# Mutating a nanobody against the transcription modulator YdgT

The starting design was a 124-residue nanobody that sat against a largely helical surface of YdgT, a transcription modulator from Erwiniaceae, and touched it with all three CDR loops. Every structure and binding effect here was a model prediction, so experiments might tell a different story.

Target sequence, possibly a single domain of the protein: MSIHDYLLKFRKVNNLESLEKLFDHLNYTLTEDSEIILMYRAADHRRAELASGGRLFDPGCVPKTLWHYVV

Starting nanobody: QVQLVESGGGLVQAGGSLKVSCAASGRTDSIYLMAWFRQAPGKEREFVSGILRNGRAFYADSVKGRFTISRDNTKNTVSLQMDSLKPEDTAVYYCAAGRRVFYQYTLPEYYLYWGQGTQVTVSS

The predicted pose of the binder on its target:
């Protein structure tokens, strides 16, 4: 799957608690490192979107300052 | 809310082995990722190894095949078995913990909790 495909999966949930449950499930079931890395990038992207109050960003367009709000 | 305490550091000759351990206490149910970082004098703190709650482990390239991370979720401990030690492994080893794993999990700023460090010295 692509990073966008994983991002679309994460965009089906609208709060951090639900996102982290989906993340944990994918992290448990995925076995290929290349898929895991794409999933991690998409999860970080969606965490930043939720931190912004739900604003959607294209891949690569998330402001770096948002990453610190989800630690 | 989480306290991390390292133990097991010491002096060892090159080619030897050492095990460092980290005990977590407090609100440990919130910990998803536990990791080891190290810092040699005059250098930046660098990622060594990490382990998720589900047992998935990560290693820096410089330690792959020589170090093994393990985690006991019932005792809330993480251990790093260090084999084939080299003088360049000499550093203070820090235990760190975070509530989630990020793509940039090798960067220290993504970890909420830190121990005080344990010295590992590898003599030639």
């Amino acid at each position: 799957m692509s990073i966008h495909d994983y991002l679309l999966k994460f965009r089906k949930v609208n709060n951090l608690e639900s996102l982290e449950k989906l993340f944990d499930h994918l992290n448990y079931t995925l076995t290929e490192d290349s898929e895991i890395i794409l999933m991690y990038r998409a999860a970080d992207h969606r965490r930043a979107e939720l931190a912004s109050g739900g604003r959607l960003f294209d891949p690569g367009c998330v402001p770096k300052t948002l990453w610190h709000y989800v630690v | 809310q989480v306290q991390l305490v390292e133990s097991g550091g010491g002096l060892v000759q090159a080619g030897g082995s050492l095990k460092v351990s980290c005990a977590a206490s407090g609100r440990t149910d919130s910990i998803y990722l536990m990791a080891w970082f190290r810092q040699a004098p005059g250098k930046e703190r660098e990622f060594v190894s990490g382990i998720l709650r589900n047992g998935r482990a990560f290693y820096a390239d410089s330690v792959k095949g020589r170090f093994t991370i393990s985690r006991d979720n019932t005792k809330n401990t993480v251990s790093l078995q260090m084999d084939s030690l080299k003088p360049e492994d000499t550093a203070v080893y820090y235990c760190a913990a975070g509530r989630r794993v990020f793509y940039q999990y090798t960067l220290p700023e993504y970890y909420l909790y830190w121990g005080q460090g344990t010295q590992v010295t590898v003599s030639s």

Residues are numbered sequentially along each chain, not by an antibody scheme. In CDR1, Tyr32 lay against the target's Phe23 and Asp24 and hydrogen-bonded to Asp24 and Asn27. In CDR2, Asn54 and Arg56 bonded to the target's backbone around Asn27, while Phe58 rested on target Tyr40.

CDR3 covered the rest of the site. Its Arg100 paired with target Glu20, and Val101, Phe102 and Tyr103 spread over a patch that included the target's Phe23, Tyr40 and Asp44. Further along the loop, Tyr110 and Leu112 met the last residue of the target chain, Val71.

In each round, a mutation was made in the best design so far, called the parent, and judged against it.

Round 1. Relative to the parent, R100W made the predicted interaction with the target weaker. The binder's Arg100 had formed a salt bridge with target Glu20, hydrogen-bonded to the backbone of Val70 and lain against Arg47 despite their like charges. The tryptophan variant could not be placed reliably, but a bulky, neutral ring cannot form that salt bridge, which may explain the loss.

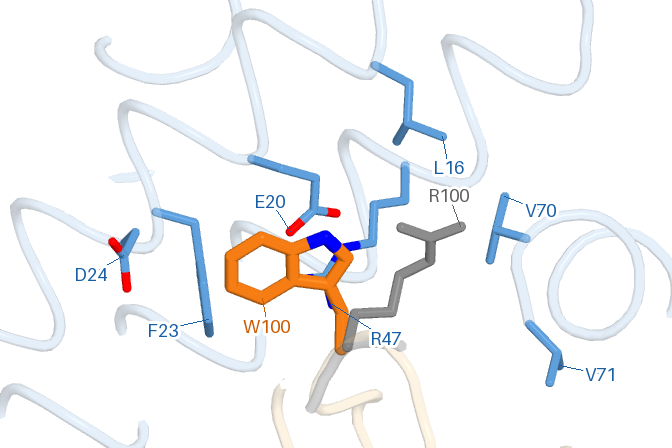
R100W laid onto the parent's pose, with the old side chain in gray, the new one in orange and target residues, including Glu20, Arg47 and Val70, in blue. Only one of the repeated predictions is pictured each time, with dashes for its possible hydrogen bonds; the discussion ignores those that don't recur across predictions.

Round 2. For the R56H variant, modelled binding to the target deteriorated. In CDR2, Arg56 had reached the backbone of target Asn27 and Leu30 with hydrogen bonds while leaning on Ile36. No dependable pose emerged with histidine, which is shorter and probably could not span the same distance.

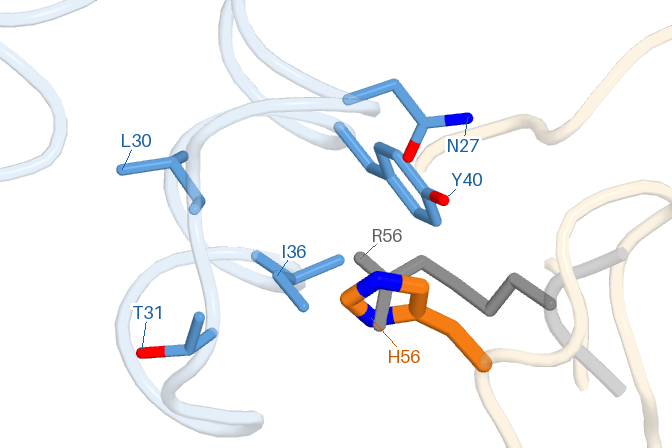
R56H beside target residues Asn27, Leu30 and Ile36.

Round 3. There was reason to expect that Y103W made binding neither stronger nor weaker. Tyr103 in CDR3 had nestled against the target's Ile37, Tyr40 and Arg41. Of these, tryptophan kept only Arg41, though its backbone still bonded to target Asp44, and the binder's Arg56 gained a hydrogen bond to target Asn27. The exact fit of the ring seemed to matter little, and the parent was retained.

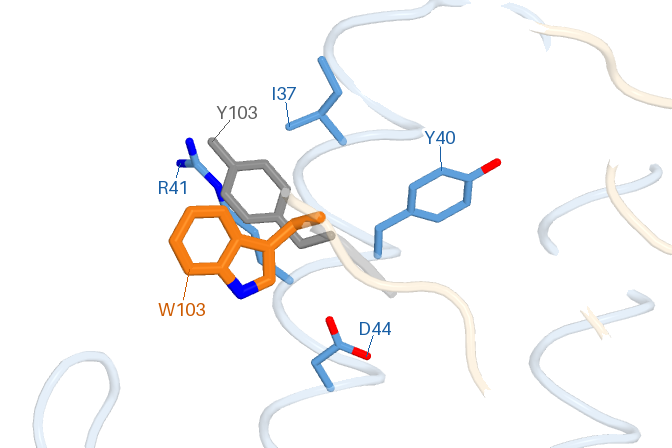
Y103W with target residues Ile37, Tyr40, Arg41 and Asp44.

Round 4. After F102R, predicted affinity held. Phe102 in CDR3 had pressed against the target's Asp44, Val70 and Val71. Arginine gave up Val71 but added a salt bridge to Asp44 and a hydrogen bond to the Val70 backbone, while coming close to the positive Arg47. Elsewhere in the binder, Arg100 moved its hydrogen bond from the backbone of target Val70 to that of Val71, Tyr110 lost touch with Val71, and Arg56 gained a bond to Asn27. Gains and losses may have cancelled, and the mutation was not kept.

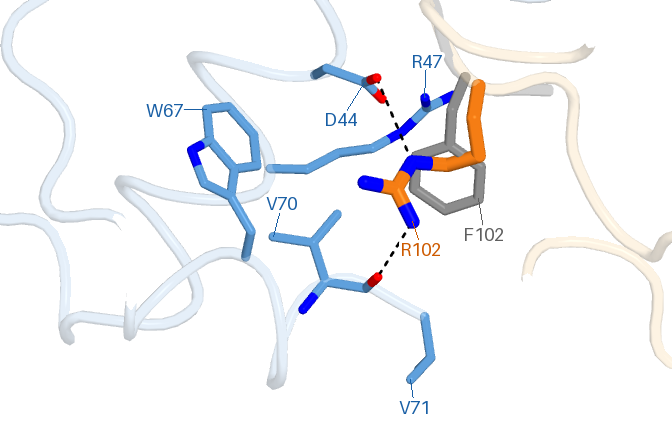
F102R among target residues Asp44, Arg47, Val70 and Val71.

Round 5. The modelled interface after V101K was plausibly far less stable. Val101 in CDR3 had been tucked against the target's Phe23 and Tyr40, with its backbone bonded to Arg47. The lysine variant's position was uncertain. A long, charged side chain would presumably fit poorly where a compact, greasy one had met aromatic rings.

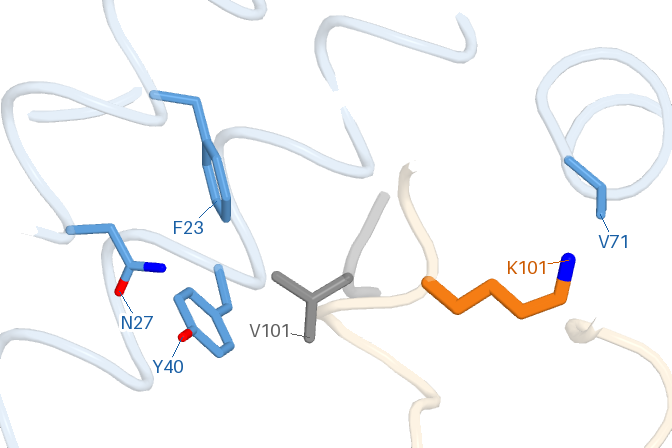
V101K overlaid on the parent's pose, near target Phe23, Asn27 and Tyr40.

Round 6. L112A was predicted to leave the nanobody neither a tighter nor a looser binder than the parent. Leu112, late in CDR3, had touched target Val71, whereas the smaller alanine made no lasting contact with the target. That bit of hydrophobic packing was apparently dispensable, but removing it brought no benefit, so leucine stayed.

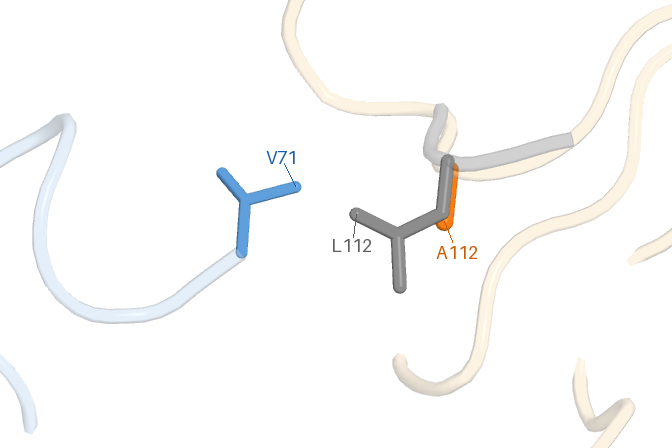
L112A next to target Val71.

Round 7. Compared with the parent, Y103F left the computed interaction about as strong as before. Phenylalanine preserved this CDR3 position's packing against target Ile37, Tyr40 and Arg41, along with its backbone hydrogen bond to Asp44. The binder's Arg56 again picked up a bond to target Asn27. The tyrosine hydroxyl thus seemed to contribute little, and the parent stood.

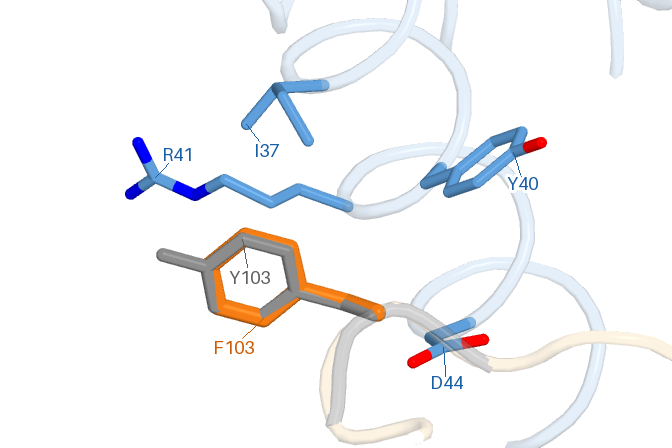
Y103F alongside target residues Ile37, Tyr40, Arg41 and Asp44.

Round 8. For the R100S variant, binding was predicted to deteriorate. Serine is uncharged and probably too short to replace this CDR3 arginine's links to target Glu20 and Val70, although no trustworthy pose was available to confirm that. With both a large and a small neutral residue falling short, the missing arginine chemistry looked a likelier cause than size alone.

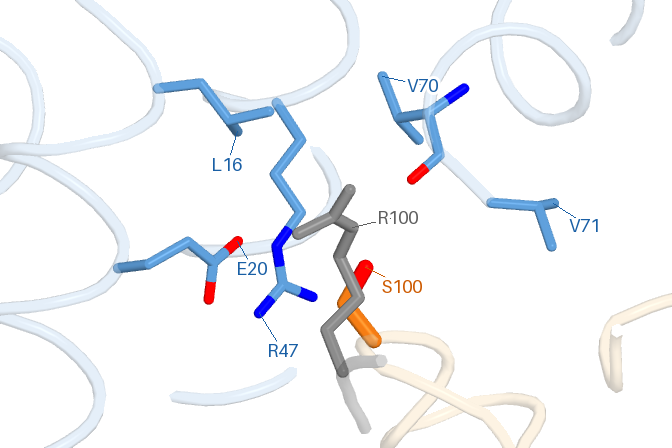
R100S laid onto the parent's pose, with target Glu20, Arg47 and Val70.

Round 9. There was reason to expect that R100E made binding much weaker. The mutation put a negative charge at the CDR3 position that had paired with the target's negative Glu20. The new contacts could not be established, but repulsion would explain why glutamate fared worse than tryptophan or serine. Any attraction to nearby target Arg47 was evidently not enough to compensate.

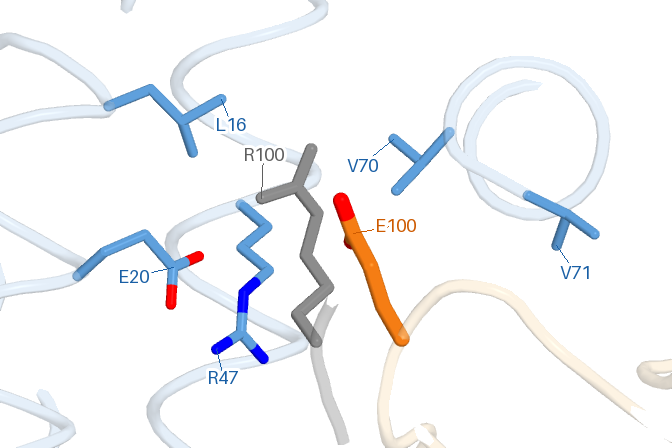
R100E near target residues Leu16, Glu20 and Arg47.

Round 10. As a result of Y110S, computed affinity decreased. Tyr110 in CDR3 had lain against target Val71, and the serine variant settled into no clear pose. The same contact had vanished in round 4 without a net penalty, so the ring may also have helped to support the loop. The starting design remained the parent.

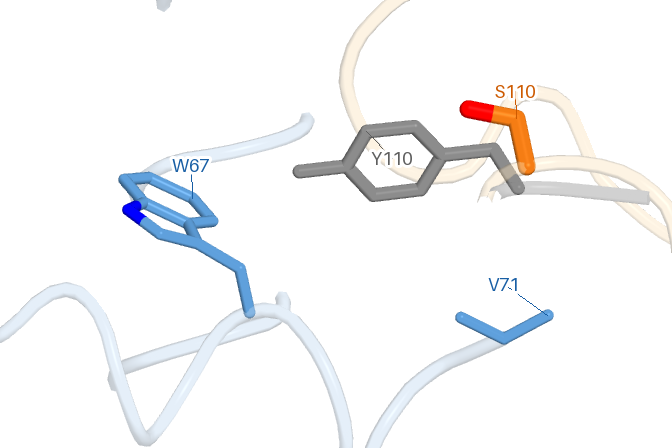
Y110S superimposed on the parent's pose, beside target Trp67 and Val71.

Round 11. The predicted interface after Q104E was plausibly more stable. Gln104 in CDR3 had only grazed target Asp44, and glutamate had no persistent target contact at all. The binder's Arg56 gained a hydrogen bond to target Asn27, but that had also happened in rounds 3, 4 and 7 without an improvement. The contacts therefore did not explain the gain. Q104E was carried forward in the new parent.

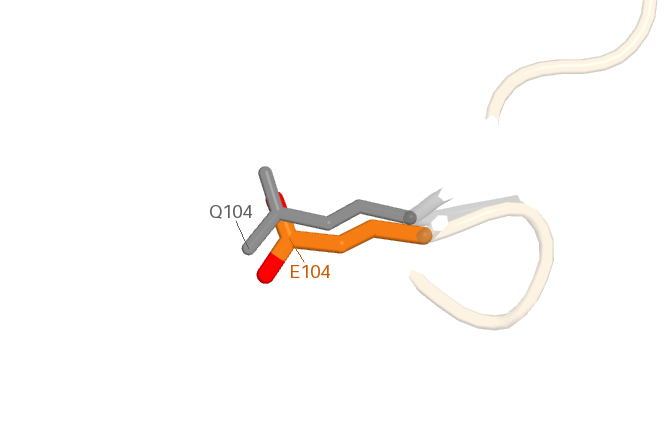
Q104E in close-up, with no target residue near enough to be drawn.

Round 12. F102K was predicted to make the nanobody a far looser binder than its new parent. It removed the CDR3 ring that had covered target Asp44, Val70 and Val71, and the resulting complex could not be modelled with confidence. Arginine had been tolerated here, albeit before Q104E, so positive charge alone seemed insufficient. Perhaps arginine's flat, hydrogen-bonding head could stand in for a ring in a way that lysine's small tip could not.

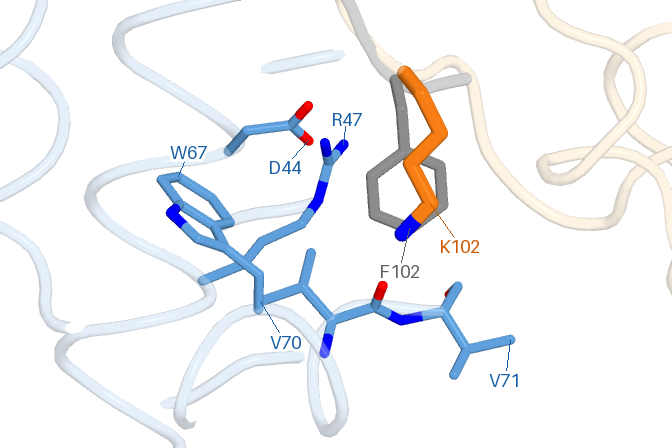
F102K with target residues Asp44, Arg47, Val70 and Val71.

Round 13. Relative to the parent, T106S made the modelled interaction much weaker. Thr106 in CDR3 had made no sustained contact with the target, and the serine variant lacked a reliable pose, so contacts offered no explanation. The mutation removed only a methyl group. One possibility was that the branched threonine helped hold the loop in shape.

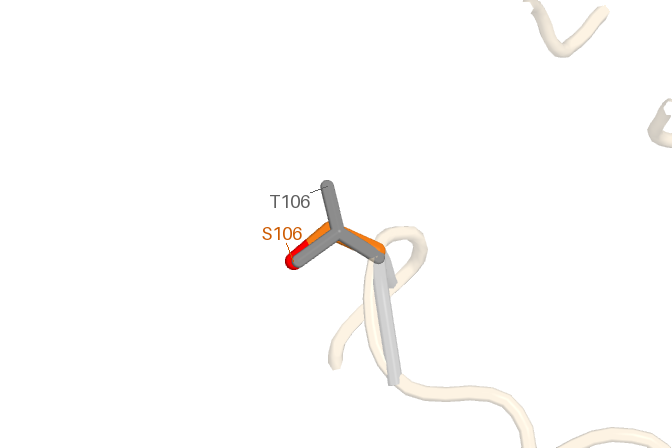
T106S laid onto the parent's pose, with no target residue close enough to show.

Round 14. For the F102L variant, predicted binding deteriorated sharply. Leucine kept this CDR3 position hydrophobic, but whether it still reached target Asp44, Val70 and Val71 was unclear because the pose was uncertain. Taken with the arginine and lysine results, this suggested that the site preferred a broad, flat group, and that greasiness alone would not do.

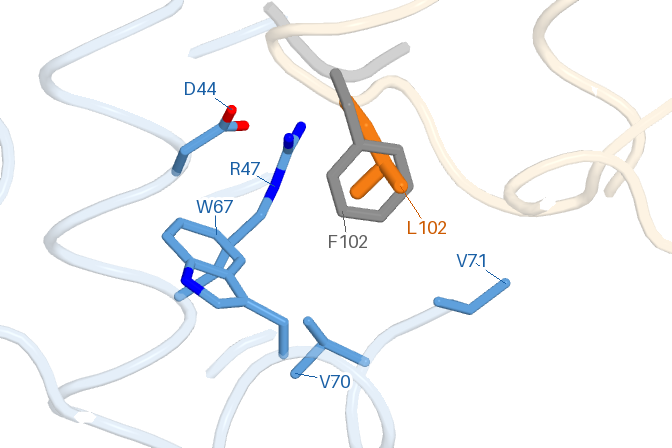
F102L overlaid on the parent's pose, near target Asp44, Trp67, Val70 and Val71.

Round 15. There was reason to expect that L52T made binding much stronger. Leu52 in CDR2 had merely brushed target Asn27 and Tyr40, and threonine brushed only Asn27. The gains appeared elsewhere: the binder's Asn54 formed hydrogen bonds to the side chain and backbone of target Asp24, and its Tyr105 came to rest on target Tyr40. A smaller, more polar residue may have allowed both loops to settle more closely. L52T joined Q104E in the parent.

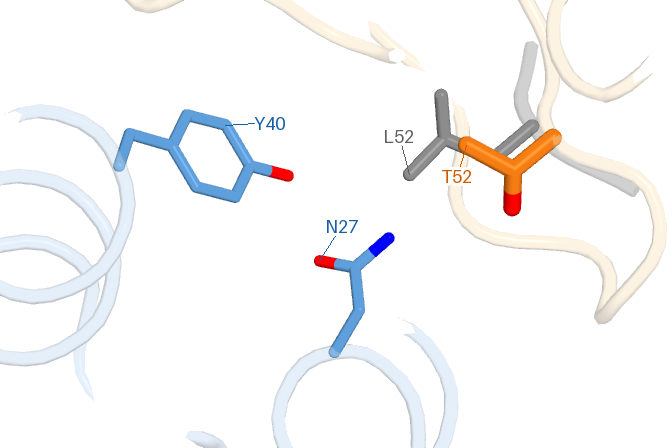
L52T beside target residues Asn27 and Tyr40.

Round 16. As a result of Y111H, predicted affinity fell steeply. Tyr111 in CDR3 had made only glancing contact with target Val71, too little to account for the drop, and the histidine variant could not be positioned with any certainty. The larger ring may have braced the loop from within the nanobody. The mutation was discarded.

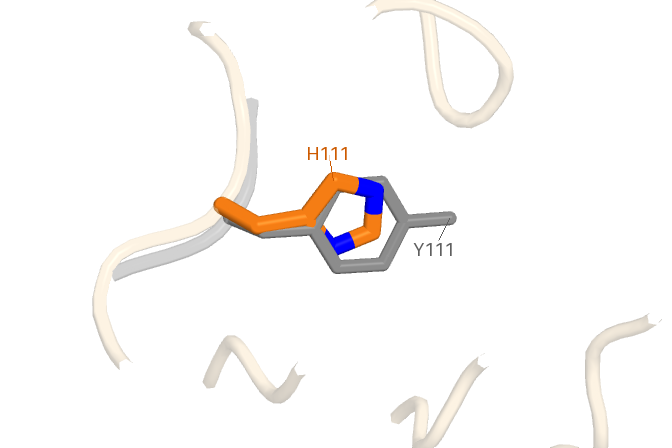
Y111H superimposed on the parent's pose, with no target residue within drawing range.

The best design overall carried L52T and Q104E. It was predicted to bind far better than the starting nanobody, and its interface was modelled with confidence.

Final nanobody: QVQLVESGGGLVQAGGSLKVSCAASGRTDSIYLMAWFRQAPGKEREFVSGITRNGRAFYADSVKGRFTISRDNTKNTVSLQMDSLKPEDTAVYYCAAGRRVFYEYTLPEYYLYWGQGTQVTVSS

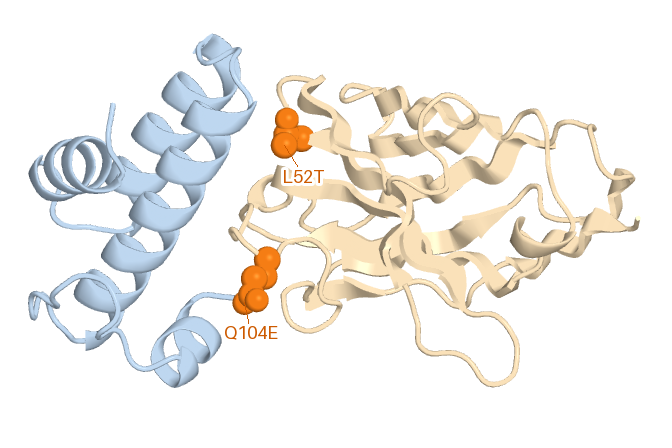
The whole final complex, with the target in pale blue, the binder in pale orange and the side chains changed by L52T and Q104E as orange spheres.

For this target, the predictions favored a binder anchored by CDR3. They preferred arginine at position 100 to meet target Glu20, and compact, hydrophobic valine at 101 against target Phe23 and Tyr40. Position 102 did best with a flat group, either phenylalanine or, in the starting background, arginine, while 103 accepted each aromatic residue tried. In CDR2, they favored a long arginine at 56 to reach the target's backbone, and threonine over leucine at 52. The binder's Tyr32, Asn54, Phe58 and Tyr105 also lined the final interface, as did Arg99, which bonded to the backbone of target Val71, but none of these was tested by mutation.

The changes to avoid, by these predictions, were a neutral or especially a negative residue at binder position 100, lysine at 101, lysine or leucine at 102, and histidine at 56. Contact with the target was an incomplete guide to the rest of CDR3. Leu112 touched the target yet could be trimmed, whereas the predictions favored glutamate at 104 and keeping Thr106, Tyr110 and Tyr111, of which only Tyr110 made a clear contact.